Designing an antibody Fv against ArsD

The target is the arsenical resistance operon transcriptional repressor ArsD, from Arthrobacter.

Target sequence: MPAIRIYEDHADTGAGGPDTDQTLMDLADNVRHLQSLGADIVRYDLASEPAAFTQGEIVRMFMQHIGSKGLPLTTVDGITVGTGTYPNRQQLLTFAGLDKATQE

Starting Fv, numbered sequentially along each chain: VH: QVQLQESGPGLVQPSQSLSITCTVSGFLDPDSIDHWVRQSPGKGLEWLGVIAFGGFAFYNAAFISRLSISKDNSKSQVFFKMNSLQTNDTAIYFCVRVDFTEKFTTYWGQGTLVTVSA VL: DVLMTQTPLSLPVSLGDQASISCRSSQTLTDFFGDGSLEWYLQKPGQSPKLLIYKVGERASGVPDRFSGSGSGTDFTLKISRVEAADLGVYYCFQPLQDQATFGGGTKLEIK

Predicted starting complex, target first:
Amino acid sequence: MPAIRIYEDHADTGAGGPDTDQTLMDLADNVRHLQSLGADIVRYDLASEPAAFTQGEIVRMFMQHIGSKGLPLTTVDGITVGTGTYPNRQQLLTFAGLDKATQE
Amino acid sequence: QVQLQESGPGLVQPSQSLSITCTVSGFLDPDSIDHWVRQSPGKGLEWLGVIAFGGFAFYNAAFISRLSISKDNSKSQVFFKMNSLQTNDTAIYFCVRVDFTEKFTTYWGQGTLVTVSA
Amino acid sequence: DVLMTQTPLSLPVSLGDQASISCRSSQTLTDFFGDGSLEWYLQKPGQSPKLLIYKVGERASGVPDRFSGSGSGTDFTLKISRVEAADLGVYYCFQPLQDQATFGGGTKLEIK
């Protein structure tokens, strides 16, 4: 399964609101669903898991050039596929290689 | 294969606004960030601002009151607008795309000369 | 603002010489994770700048190993072990930290 990693800053709620809260709830549900199908998805929060942000060159350079205000950052097998927005269900299915088998 | 092309007005009168469009080709990754940089004989390279894929932009404090950066990913274009130009804003303006896909690198356009003259 | 001061402003060399360019910052250039946050660019005559070094000492793809970056805190150095004609141009240090991103003033590497 492709390794999907989502790097987040939950402490940065100043850009959020009701729409951001719903987006994060949808993400949590979608991640749980795809994990139940065997997808390799891990979420990292900057405050809770800062060490995860130091282990990849791309994540480190993103943090140098943009910083936490540009999160979330999504990678698939270490390749950047999204910044600034959370992946939706269809995007996660595509990243995981499950989009034809799990369209419900 | 990645190419950036700046398209700007060339000549601008003092107090007018500057608009430059950066068109990116050969870059299929949907995710990137773009800087704007200018170069003048008296100041060398000068960083102006940066925009991320999600549309978050950060600006050099000296320019923040008159500069805006935006992008249209469906057209692979980044837009630069600066108000209230003066003659010391004469420079070559570059767009710069940062590539985060596998290994860090940057791609620069060839630049567009903007002359501010009465 | 972070001030970036490069020395010298002009560096005349003979081909084959070692060259050393200094960049000093008004603030420590350390990111949230403790890595140095400094890049080096070369602008050859008539060309756009190109990345040479990032994270103080990491060479970009295709950059020869005769280029090396070093330093920490506020003092950084780019060294060229054997200058070739293709290395002539203006060198800039750059720190990319968000809304404080700043270039140095440049160092022109030229033939004596």

All structures and binding effects here are computed predictions; none are measured.

1. The first variant swaps F to I at heavy-chain position 53 and P to T at light-chain position 96. All told, it is predicted to bind more weakly than its parent, the starting sequence. In the parent, heavy-chain F53 (CDR-H2) rests on target T83, and light-chain P96 (CDR-L3) on target Q64 and H65. The variant has no reliable pose, so contacts cannot explain the loss.

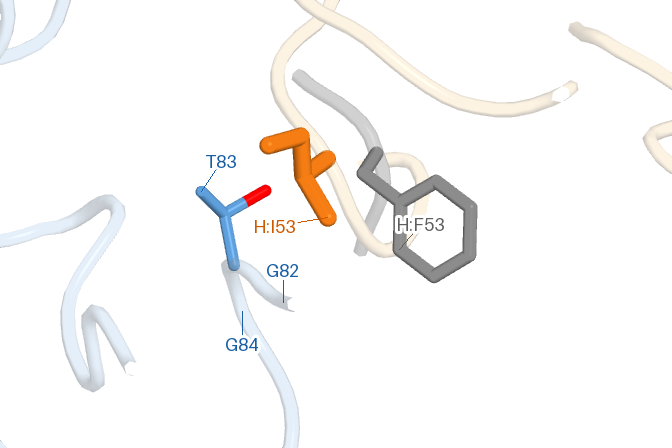
Heavy-chain F to I at position 53, overlaid on the parent pose near target T83, with the old side chain gray, the new one orange and target residues blue. Here and below, any dashes link polar atoms that lie close in one sampled model; only those that persist from model to model count as bonds in the text.

2. Swap D to E at light-chain position 35, in CDR-L1. The predicted affinity stays about level with the parent sequence, which is retained. Both acids form a salt bridge with target R60, suggesting that this site tolerates an extra methylene when the charge is preserved.

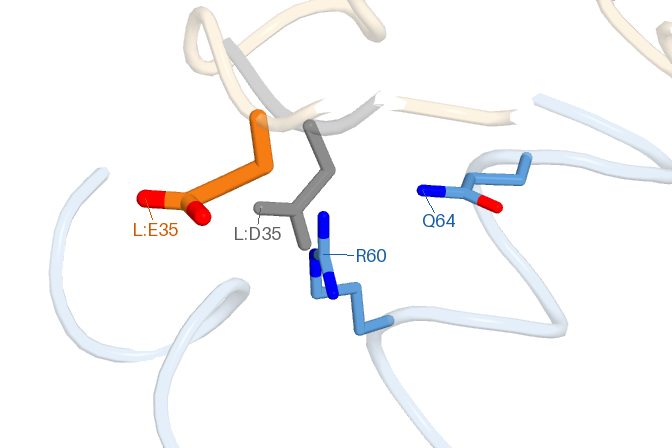
Light-chain D to E at position 35, with target R60 and Q64.

3. Swap I to V at heavy-chain position 33 and S to R at light-chain position 37. This variant should bind less tightly than the parent sequence, and is dropped. Heavy-chain I33 (CDR-H1) originally touches target I66, and light-chain S37 touches target Q64. Valine shortens one side chain while arginine adds bulk and charge to the other, but without a dependable pose the cause stays open.

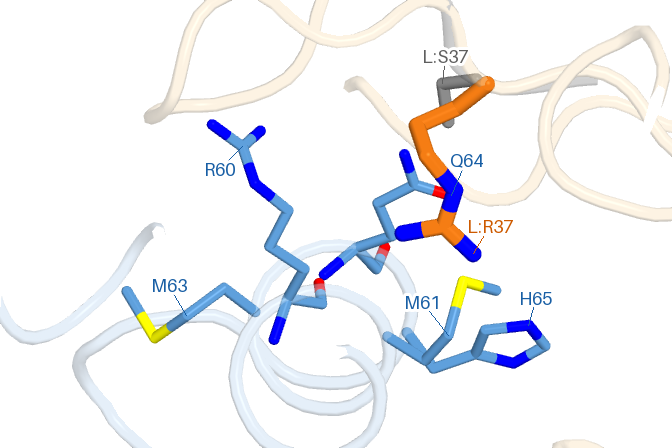
Light-chain S to R at position 37, overlaid on the parent pose near target R60 and Q64.

4. Swap F to N at heavy-chain position 58 and F to Y at heavy-chain position 100. Predicted binding outperforms the parent sequence, and both swaps carry forward. Heavy-chain F58 leans on target K69, whereas N58 has no stable partner. In CDR-H3, F100 contacts target I58, M61 and F62 and hydrogen-bonds to T80 through its backbone; Y100 instead lies against target E57, I58 and M61. Its hydroxyl may suit this more polar edge. Heavy-chain P30 and D31 also gain contact with target I79. Neither swap can take the credit alone.

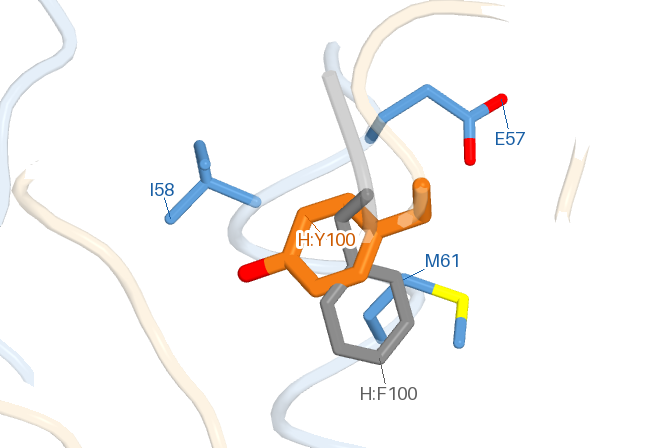
Heavy-chain F to Y at position 100, with the old binder overlaid on the new pose beside target E57, I58 and M61.

5. Swap I to P at heavy-chain position 33 and F to L at heavy-chain position 56. All told, the variant is predicted to bind far more weakly, and the parent stays. In the parent, heavy-chain I33 now meets target H65, while F56 (CDR-H2) spans target I66, K69, G70 and T83. Proline restricts the backbone and leucine offers less surface than a ring; either might matter, but no trustworthy pose emerges.

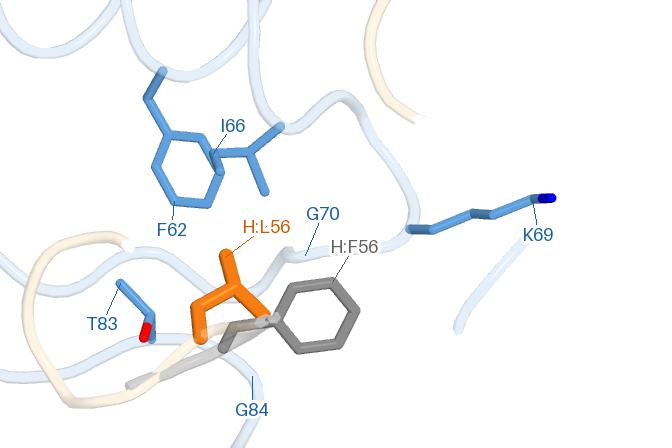
Heavy-chain F to L at position 56, overlaid on the parent pose among target I66, K69, G70 and T83.

6. Swap D to F at heavy-chain position 31 and D to S at light-chain position 31. The predicted affinity sinks below the parent sequence, so neither is kept. Heavy-chain D31 touches target I58 and I79 and hydrogen-bonds to T80, whereas light-chain D31 only grazes target Q64. A phenyl ring cannot supply side-chain hydrogen bonds, a plausible cost, although the variant's pose is too uncertain to confirm it.

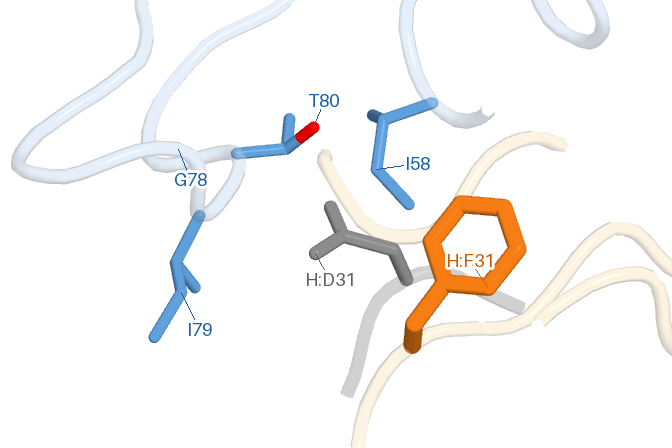
Heavy-chain D to F at position 31, overlaid on the parent pose near target I58, I79 and T80.

7. Swap D to N at heavy-chain position 31. This variant should bind more tightly, and it becomes the parent sequence. Heavy-chain N31 keeps the contact with target I58 and the hydrogen bonds to T80, gives up contact with I79, and adds a hydrogen bond to the G78 backbone. An amide can donate as well as accept hydrogen bonds, which probably suits exposed backbone better than a carboxylate does. Elsewhere, light-chain D31 gains a salt bridge with target R60.

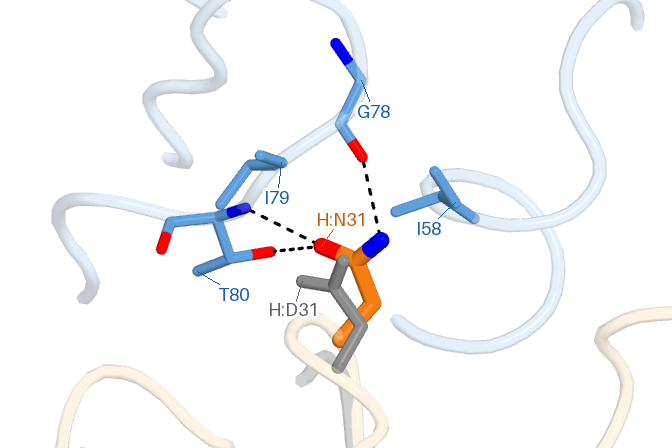
Heavy-chain D to N at position 31, with target I58, G78 and T80.

8. Swap A to G at heavy-chain position 52. Predicted binding underperforms the parent sequence by a wide margin, and alanine stays. Its methyl group sits against target F62 and I66; glycine only brushes target T83 and G84. The pose shifts, and heavy-chain I33 and H35 lose their contact and hydrogen bond, respectively, with target H65. The methyl probably seats CDR-H2 on this hydrophobic patch, and glycine may also loosen the loop.

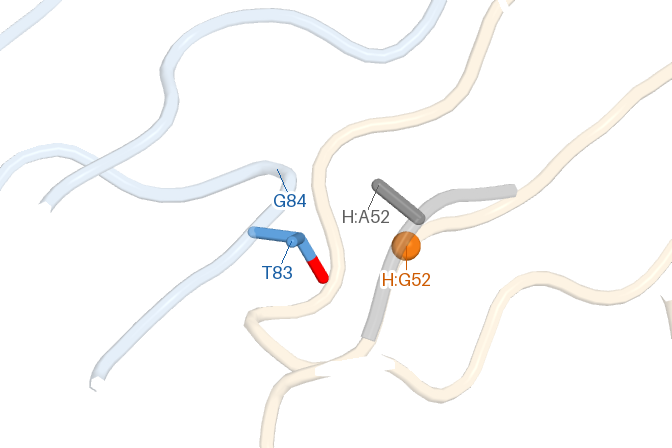
Heavy-chain A to G at position 52, with the old binder overlaid on the new pose near target T83 and G84.

9. Swap N to D at heavy-chain position 31 and D to V at light-chain position 99. All told, predicted binding is much weaker, and the parent stands. Heavy-chain D31 lacks the hydrogen bond to target G78, light-chain V99 cannot replace the salt bridge from D99 to target K69, and the pose moves. The reversion alone would undo the more modest gain of variant 7, so losing the salt bridge probably adds to the drop.

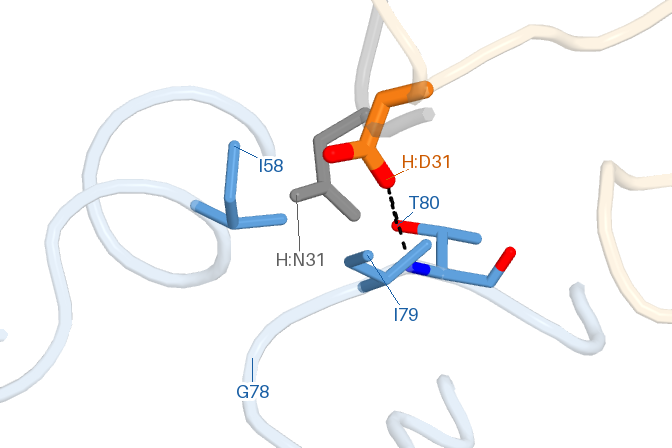
Heavy-chain N to D at position 31, with target G78 and T80.

10. Swap D to I at light-chain position 31 and S to G at light-chain position 37. The predicted affinity stays about level with the parent sequence, which is kept. Light-chain I31 loses the salt bridge to target R60 and finds no lasting contact; G37 loses serine's hydrogen bond to target Q64. These bonds may be worth little, or a new contact between light-chain Q98 and target I66 may compensate.

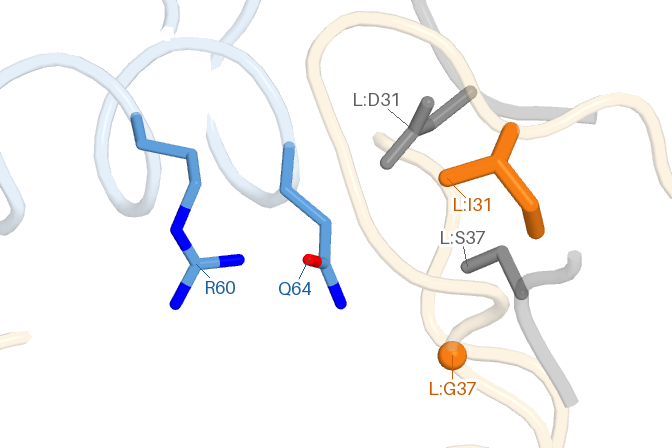
Light-chain S to G at position 37 and D to I at position 31, with target R60 and Q64.

11. Swap P to I at light-chain position 96. This variant should bind more tightly, and it becomes the parent sequence. Proline lies against target Q64, whereas isoleucine reaches target H65, which heavy-chain I33, H35 and F104 also contact. The branched hydrophobic side chain plausibly helps enclose the histidine ring between the two chains.

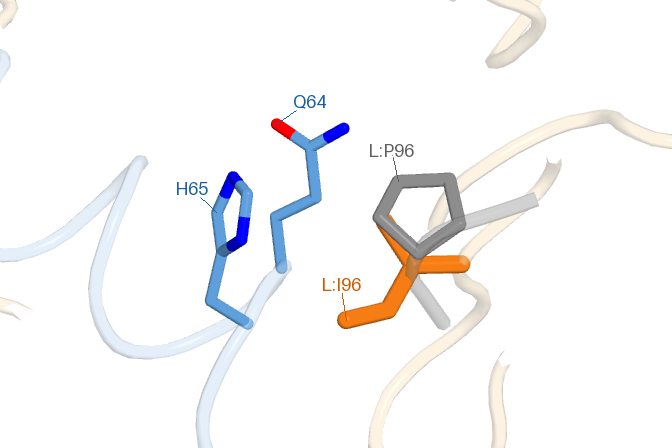
Light-chain P to I at position 96, with target Q64 and H65.

12. Swap D to S at heavy-chain position 29 and F to L at heavy-chain position 53. Predicted binding falls far short of the parent sequence, and both are discarded. Neither residue at position 29 holds a target contact, and heavy-chain L53 touches target T80 just as F53 does. Heavy-chain I33 trades target M61 for I66, but the contacts do not explain so large a loss.

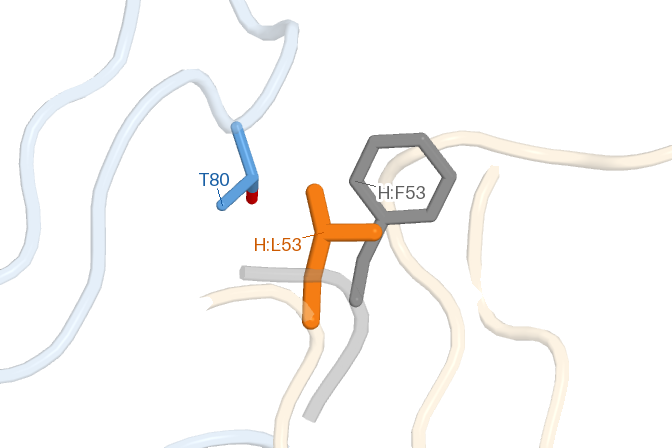
Heavy-chain F to L at position 53, with target T80.

13. Swap F to W at heavy-chain position 56 and D to Y at light-chain position 35. All told, the variant is predicted to bind far more weakly, leaving the parent in place. Heavy-chain W56 still covers target I66, K69 and G70, but loses both the contact and the backbone hydrogen bond with T83. Light-chain Y35 touches target T54 and R60 without a salt bridge. The oversized ring, the missing charge or both may be responsible.

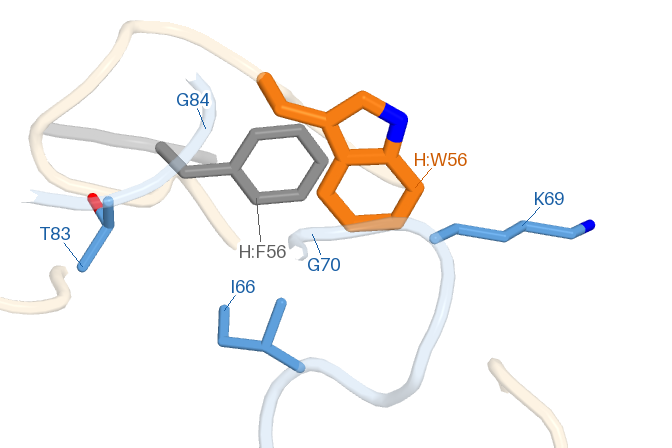
Heavy-chain F to W at position 56, with target I66, K69, G70 and T83.

14. Swap V to R at heavy-chain position 50 and Y to F at heavy-chain position 100. The predicted affinity sinks far below the parent sequence, which stays. Like valine, heavy-chain R50 touches target I66, and it adds hydrogen bonds to the backbone of target H65 and I66. Heavy-chain F100 leaves target E57 and M61 for F62 and T80. The pose shifts, and heavy-chain N31 loses target I58 and G78. New hydrogen bonds apparently do not repay this rearrangement, which either swap could drive.

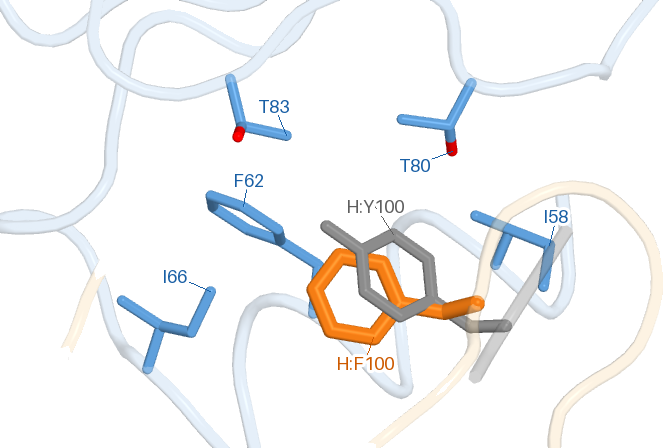
Heavy-chain Y to F at position 100, with the old binder overlaid on the new pose near target I58, F62 and T80.

15. Swap H to R at heavy-chain position 35 and D to Y at light-chain position 35. This variant should bind less tightly than the parent sequence, and is dropped. Heavy-chain R35 keeps histidine's hydrogen bond to target H65 but not its close packing, and heavy-chain V98 and F104 also lose H65. Light-chain Y35 again touches target R60 without a salt bridge. Either loss could outweigh a new salt bridge between light-chain K55 and target E57.

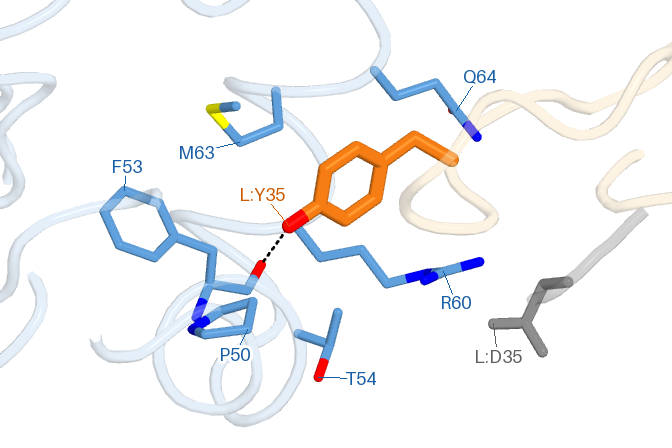
Light-chain D to Y at position 35, with the old binder overlaid on the new pose near target R60.

The best design is variant 11, carrying heavy-chain N31, N58 and Y100 and light-chain I96. It is predicted to bind far more strongly than the start, with moderate confidence in the modelled interface.

Final sequence: VH: QVQLQESGPGLVQPSQSLSITCTVSGFLDPNSIDHWVRQSPGKGLEWLGVIAFGGFANYNAAFISRLSISKDNSKSQVFFKMNSLQTNDTAIYFCVRVDYTEKFTTYWGQGTLVTVSA VL: DVLMTQTPLSLPVSLGDQASISCRSSQTLTDFFGDGSLEWYLQKPGQSPKLLIYKVGERASGVPDRFSGSGSGTDFTLKISRVEAADLGVYYCFQILQDQATFGGGTKLEIK

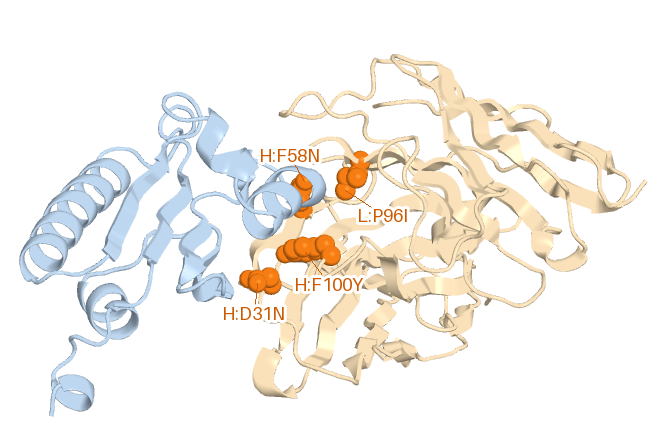
The final complex, with the target pale blue, the binder pale orange and side chains that differ from the start as orange spheres.

The predictions favor a binder that covers the target's helical surface at I58, M61, F62, H65 and I66 with hydrophobic and aromatic side chains. Single swaps give the clearest guidance: alanine at heavy-chain position 52 against target F62 and I66, isoleucine at light-chain position 96 against target H65, and an amide at heavy-chain position 31 for target G78 and T80. Either acid serves at light-chain position 35, facing target R60.

Paired swaps more tentatively favor keeping heavy-chain I33 and H35 around target H65, V50 and F56 on target I66, F53 beside target T80, and Y100 by target E57 and M61, along with light-chain D99 opposite target K69. The predictions argue against glycine at heavy-chain position 52 and, less certainly, against resizing heavy-chain F56, introducing arginine around target Q64 to I66, or removing the acid at light-chain position 35 or 99.